Target, a TPM domain-containing protein from Streptosporangiaceae: MAMLSTLQAVDIRTVVRNANIRTGLHFAVYTGPSQGPRRHFAERLHAALGAQAPYSVLIMVDTAGRGLEIVTGELARQRLSDGDCRLVAMSMATRFSVGDLMGGLAGGIGALAGRARG

Starting design, an 89-residue minibinder: MISAKELAEKAMKSKLLPEEAKKLLQKAFKAFLEDNGVEEDEIIDEEIFEELLDEVAELVKKAEEKGEKSPNFTQIEFALRVAFNKSRQ

The site spanned a target strand carrying Val29, Tyr30 and Thr31 and the helices bearing Ala9 and Arg13 on one side and Leu45, Ala48 and Leu49 on the other. The starting binder met it mainly through its fourth helix, from Phe73 to Asn85, and the loop just before. All structures and outcomes here were computed rather than measured, so they are plausible but unconfirmed.

The first mutant had isoleucine in place of the binder's Phe73, whose ring lay against target Ala9 and Arg13. This was predicted to weaken binding greatly, and the binder no longer took up a reliable position. A flat ring probably covers the small alanine and the long arginine side chain better than a short, branched group can.

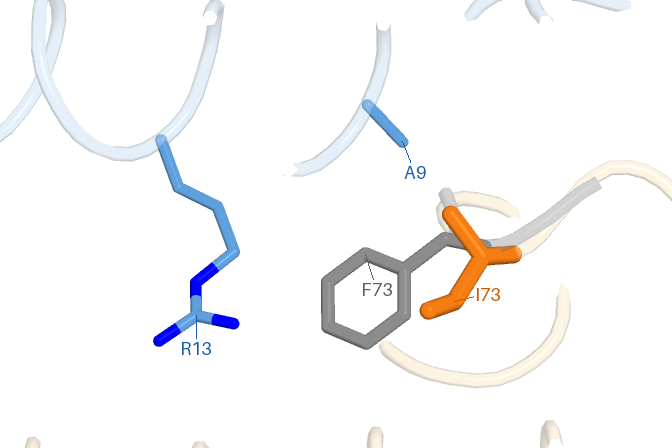
Isoleucine (orange) in place of binder Phe73 (gray), overlaid on the earlier pose, with target Ala9 and Arg13 in blue. Dashes in these pictures mark polar contacts in a single prediction; the discussion ignores those that don't recur across predictions.

Methionine was tried in place of binder Phe78, which sat among target Tyr30, Leu45, Leu49 and Leu58. Predicted binding fell sharply, with no dependable arrangement of the two chains. Since methionine is also hydrophobic, this patch seemed to need the breadth and rigidity of the ring as well as its nonpolar character.

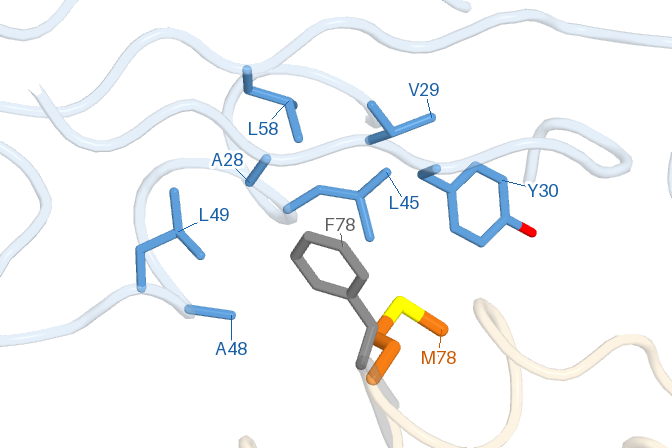
Methionine in place of binder Phe78, overlaid on the earlier pose among target Tyr30, Leu45, Leu49 and Leu58.

The next mutant combined aspartate in place of Glu34, alanine in place of Asp35 and tryptophan in place of Phe73. On the binder's second helix, Glu34 had no lasting contact and Asp35 grazed target Arg17, while Phe73 covered target Ala9 and Arg13. The set was predicted to weaken binding, and its placement was uncertain. Tryptophan may have been too bulky, though its effect was not isolated.

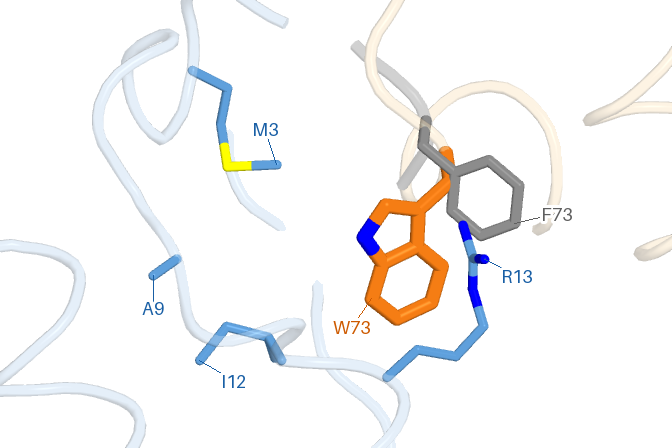
Tryptophan in place of binder Phe73, near target Met3, Ala9, Ile12 and Arg13.

Serine went in place of binder Phe78, the ring lodged against target Tyr30 and the neighbouring leucines. Much weaker binding was predicted, and no convincing complex emerged. A small polar side chain would presumably leave that hydrophobic surface uncovered.

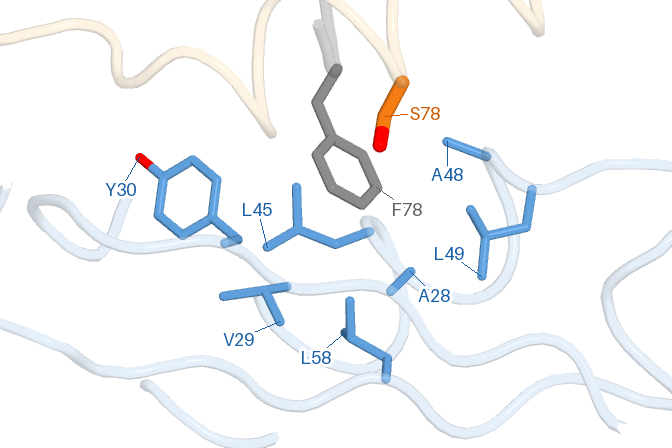
Serine in place of binder Phe78, overlaid on the earlier pose beside target Tyr30, Leu45, Leu49 and Leu58.

Another mutant carried aspartate in place of Glu20, glutamate in place of Phe78 and lysine in place of Arg81. Binder Glu20 had no regular partner, Phe78 occupied the hydrophobic patch, and Arg81 leaned on target Leu49. Together these changes were predicted to weaken binding severely, leaving the pose unresolved. A charge among leucines was the likeliest cause, given that the single changes at Phe78 had also fared badly.

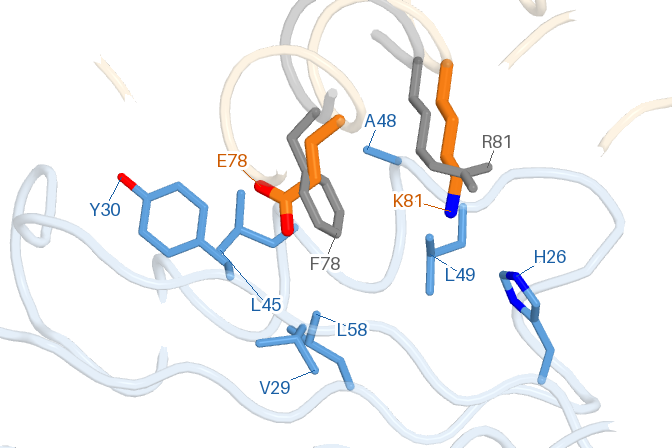
Glutamate and lysine in place of binder Phe78 and Arg81, overlaid on the earlier pose near target Tyr30, Leu45 and Leu49.

Valine was put in place of Gln75, a residue of the binder's fourth helix that rested on target Tyr30. The predicted weakening was large, and the binder could not be placed with confidence. Valine may have been too short to lie along the tyrosine, and it also lacks glutamine's hydrogen-bonding amide.

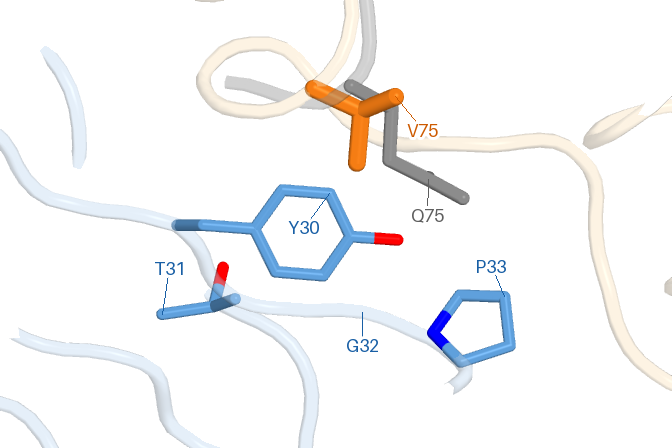
Valine in place of binder Gln75, beside target Tyr30, Thr31, Gly32 and Pro33.

The binder's second helix then received alanine in place of Leu24, arginine in place of Glu34 and histidine in place of Asp35. Leu24 had only brushed target Thr6, as Asp35 had target Arg17, and Glu34 had no consistent contact. This mutant was predicted to bind far more weakly and had no settled pose. Such light contacts did not explain so large a loss.

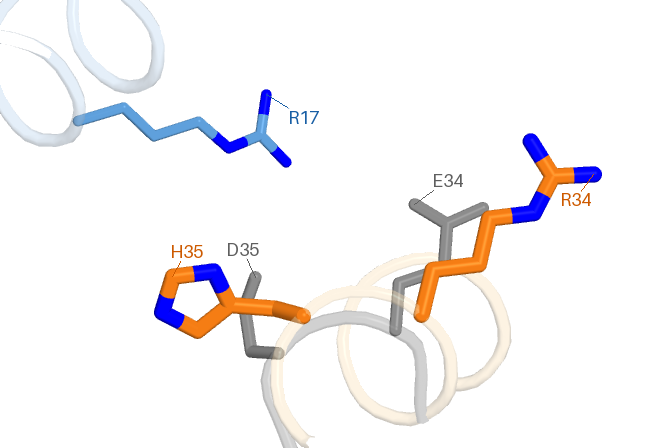
Arginine and histidine in place of binder Glu34 and Asp35, overlaid on the earlier pose near target Arg17.

Glutamate in place of Leu24 came with aspartate in place of Glu68 and alanine in place of Arg81. These binder residues had, respectively, skimmed target Thr6, rested on target Ala2 and lain against target Leu49. The combination was predicted to weaken binding and gave no trustworthy structure. Shorter side chains at 68 and 81 may have given up packing, but no single change could be blamed.

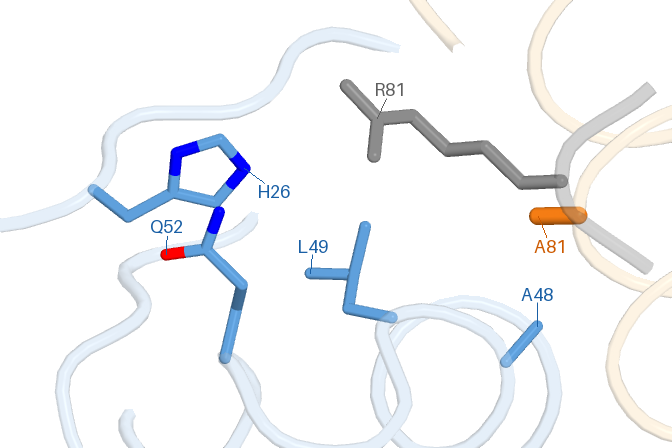
Alanine in place of binder Arg81, with target His26, Ala48, Leu49 and Gln52.

Leucine was tried in place of Ala8, which lay in the binder's first helix without a stable target contact. The change was predicted to strengthen binding greatly, and this mutant became the best design so far. Leu8 had no stable target contact either, but the binder shifted: its Lys15 gained a backbone hydrogen bond to target Gln35, and its Leu16 settled on target Phe41 and Leu45. The larger side chain probably acted indirectly, perhaps by adjusting how the binder's helices packed together. Leu8 was carried forward.

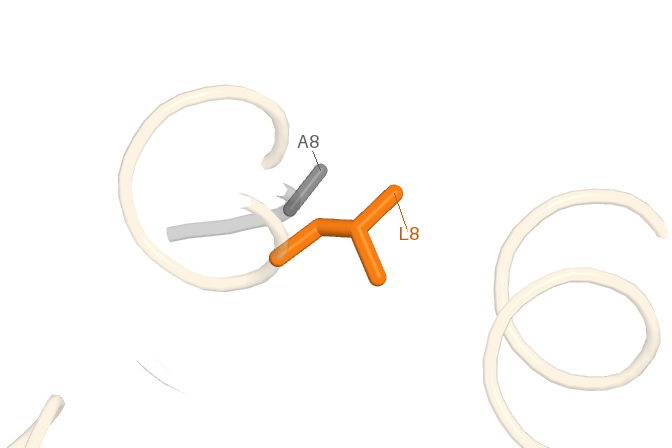
Leucine in place of binder Ala8, with the old binder overlaid on the new pose and no target residue close enough to draw.

On that background came lysine in place of Leu53, histidine in place of Glu64 and methionine in place of Phe78. From the binder's third helix, Leu53 had touched target Arg13, and Glu64 target Ser5 and Thr6; the patch under Phe78 now included target Ala28. Binding was predicted to weaken drastically, with no reliable pose. Methionine alone had been costly earlier, and a lysine beside the target's arginine may have added repulsion.

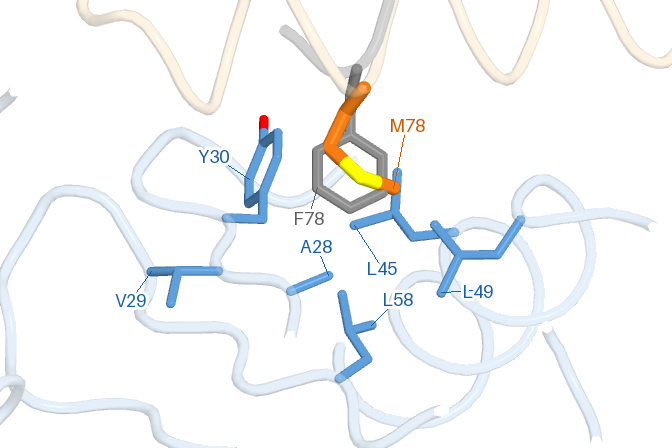
Methionine in place of binder Phe78, among target Ala28, Tyr30, Leu45, Leu49 and Leu58.

A related mutant had lysine in place of Leu53, aspartate in place of Lys61 and histidine in place of Phe78. Binder Leu53 had met target Arg13, Lys61 had stretched across target Leu7 and Val10, and Phe78 had filled the hydrophobic patch. Predicted binding was far weaker than for the best design so far, and the complex was poorly defined. Histidine's smaller, more polar ring may suit leucines badly, although either new charge could have contributed.

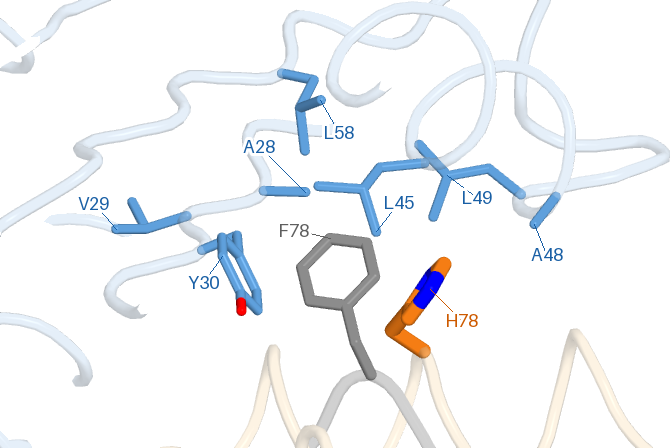
Histidine in place of binder Phe78, surrounded by target Ala28, Tyr30, Leu45, Leu49 and Leu58.

Isoleucine went in place of Glu58, which just reached target Val10 from the binder's third helix. This was predicted to weaken binding substantially. Ile58 made no lasting contact and the pose moved, returning binder Arg81 to target Leu49 but separating binder Lys15 and Leu16 from target Gln35, Phe41 and Leu45. A hydrophobic side chain branched close to the backbone may have disturbed how the third helix sat.

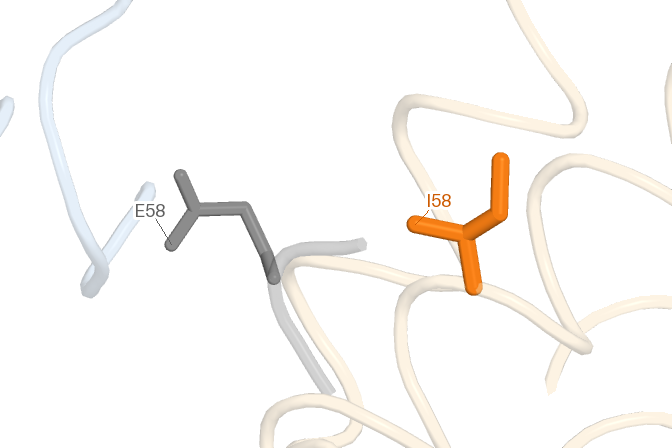
Isoleucine in place of binder Glu58, with the old binder overlaid on the new pose and no target residue near enough to show.

Glutamine in place of both Glu50 and Glu58 was combined with leucine in place of Asn85. Binder Glu50 had held target Arg13 by a salt bridge and a backbone hydrogen bond, and Glu58 had grazed target Val10. Asn85 had touched target Leu49 and hydrogen-bonded to its backbone. Predicted binding was about unchanged, and the changes were not kept.

Binder Gln50 hydrogen-bonded to target Arg13 and Arg17, Leu85 lay against target Leu49 and Gln52, and Gln58 had no regular partner. Among other adjustments, binder Glu64 gained hydrogen bonds to target Thr6, while binder Thr74 lost its hold on target Tyr30 and the Thr31 backbone. Gains and losses may have cancelled.

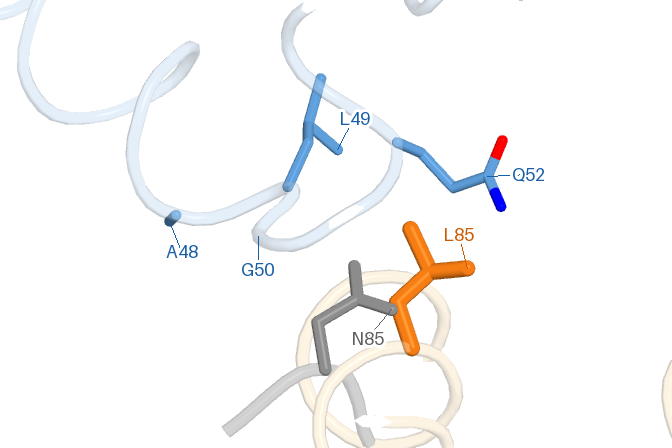
Leucine in place of binder Asn85, next to target Ala48, Leu49, Gly50 and Gln52.

Glutamate was put in place of Lys15, the binder loop residue with a backbone hydrogen bond to target Gln35. The charge reversal was predicted to weaken binding. That bond survived, but binder Lys61 left target Val10, Phe78 left target Ala28, and Asn85 lost its bond to the target's Leu49 backbone. Meanwhile binder Glu64 and Glu77 picked up target Thr6 and Arg13, respectively. The local contact did not explain the result, which may have reflected these distant adjustments.

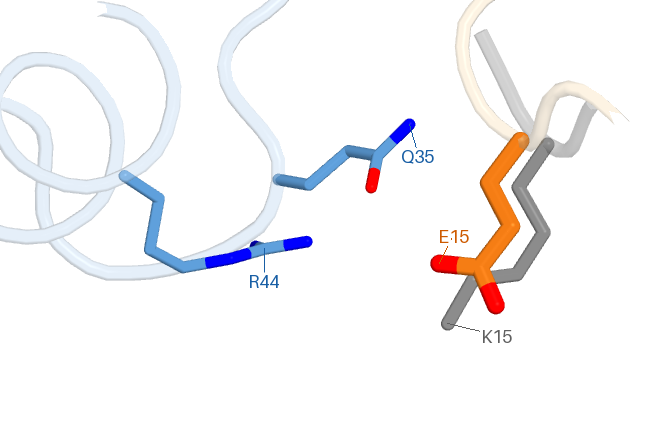
Glutamate in place of binder Lys15, near target Gln35 and Arg44.

The next mutant had glycine in place of Leu16, isoleucine in place of Glu58 and alanine in place of Val60. Binder Leu16 had covered target Phe41 and Leu45, whereas Glu58 and Val60 lightly touched target Val10 and Thr6, respectively. A steep drop in binding was predicted. Gly16 only brushed target Gln35, Ile58 had no firm contact, and binder Phe78 lost target Ala28. Binder Ala60 and Glu64 engaged target Thr6, and Glu77 formed a salt bridge with target Arg13. Losing the leucine's hydrophobic cover plausibly hurt, but Ile58 had already been very damaging alone.

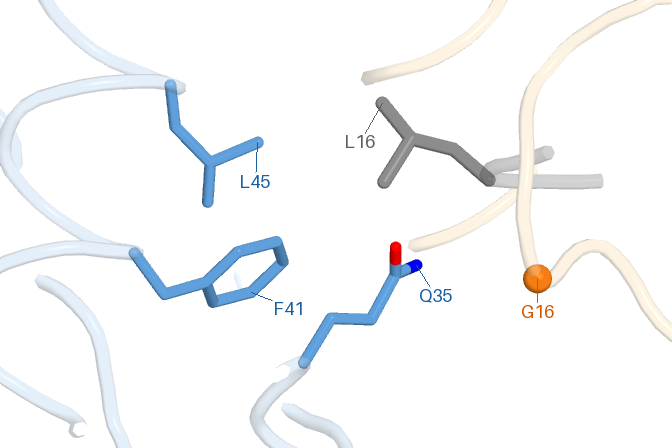
Glycine in place of binder Leu16, with target Gln35, Phe41 and Leu45.

Leucine in place of Glu55 and serine in place of Lys62, both in the binder's third helix, were joined by aspartate in place of Glu68 in the following loop. None of the old residues had a persistent target contact in the best design so far. The trio was predicted to strengthen binding, and all three changes were carried forward. The new residues also lacked persistent contacts, but binder Gln75 gained a hydrogen bond to the backbone of target Thr31. The benefit was probably indirect and could not be assigned to any one change.

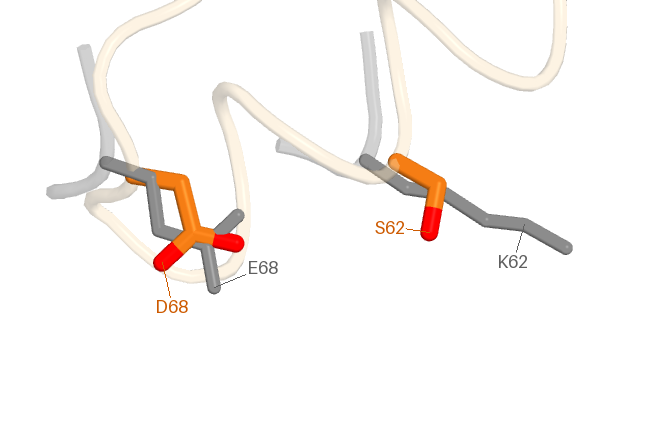
Serine and aspartate in place of binder Lys62 and Glu68, with no target residue close enough to draw.

Serine was then tried in place of binder Asn85, which by now hydrogen-bonded to the backbone of target Ala48 and Leu49 and nestled against target Ala48 and Gly50. Binding was predicted to weaken markedly, and no clear pose remained. Serine was probably too short to reach the end of this target helix. Leucine had been tolerated here alongside other changes, suggesting that reach mattered more than polarity alone.

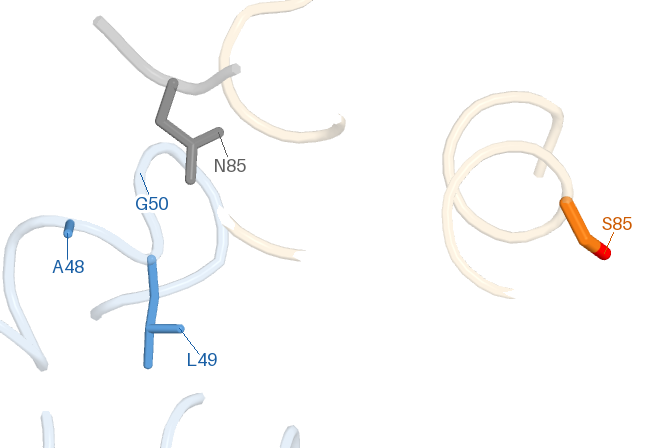
Serine in place of binder Asn85, overlaid on the earlier pose beside target Ala48, Leu49 and Gly50.

Valine in place of Glu58 came with aspartate in place of Asn72 and lysine in place of Arg81. Binder Glu58 had rested on target Val10, Asn72 had hydrogen-bonded to the backbone and side chain of target Thr31, and Arg81 had sat near the similarly charged target Arg13. This mutant was predicted to bind much more weakly, with no credible placement. Aspartate cannot donate hydrogen bonds as asparagine does, and valine branches like the isoleucine tried at 58, so either could have contributed.

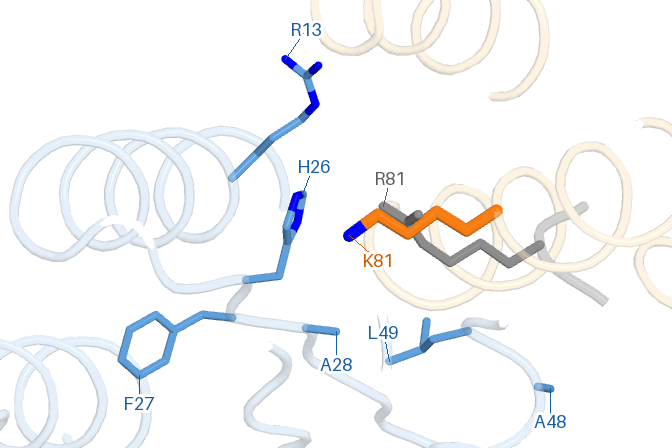
Lysine in place of binder Arg81, near target Arg13, His26, Ala28 and Leu49.

The best design overall had leucine in place of Ala8, leucine in place of Glu55, serine in place of Lys62 and aspartate in place of Glu68. It was predicted to bind far more strongly than the starting design, with a confidently modelled interface.

Final sequence: MISAKELLEKAMKSKLLPEEAKKLLQKAFKAFLEDNGVEEDEIIDEEIFEELLDLVAELVKSAEEKGDKSPNFTQIEFALRVAFNKSRQ

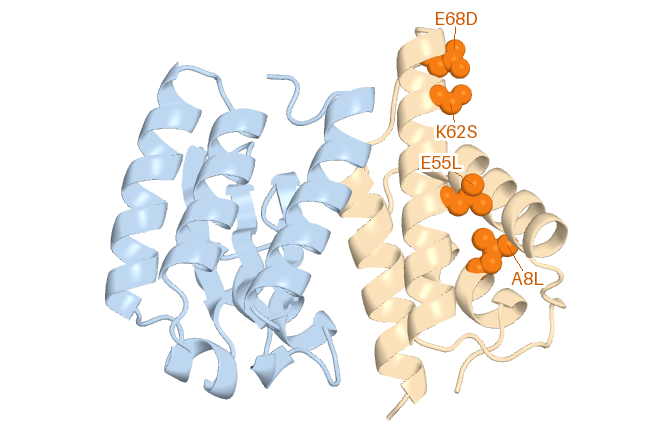
The whole final complex, with the target in pale blue, the binder in pale orange and side chains that differ from the start as orange spheres.

For this target, the predictions favored a binder anchored by its fourth helix. Phenylalanine was preferred at 78, against target Ala28, Tyr30, Leu45, Leu49 and Leu58, and at 73, over target Ala9 and Arg13. Polar side chains at binder Asn72, Thr74 and Gln75 supplied hydrogen bonds to target Thr31, and position 85 seemed to need enough length to reach target Ala48 and Leu49.

Around that core, the favored design met target Arg13 with acidic Glu50 and Asp54 and nonpolar Leu53, with Asp54 also pairing with target Arg17. Binder Ala57, Glu58, Val60 and Lys61 covered target Ala9 and Val10. Leucine at binder position 8 favored a pose that brought the Lys15 backbone to target Gln35 and hydrophobic Leu16 to target Phe41 and Leu45. Every retained change lay outside the final contact surface, so such supporting positions deserve attention too.

The predictions argued against replacing either anchoring phenylalanine, even with another hydrophobic residue, and against valine at binder position 75, serine at 85, glutamate at 15 and hydrophobic side chains branched near the backbone at 58.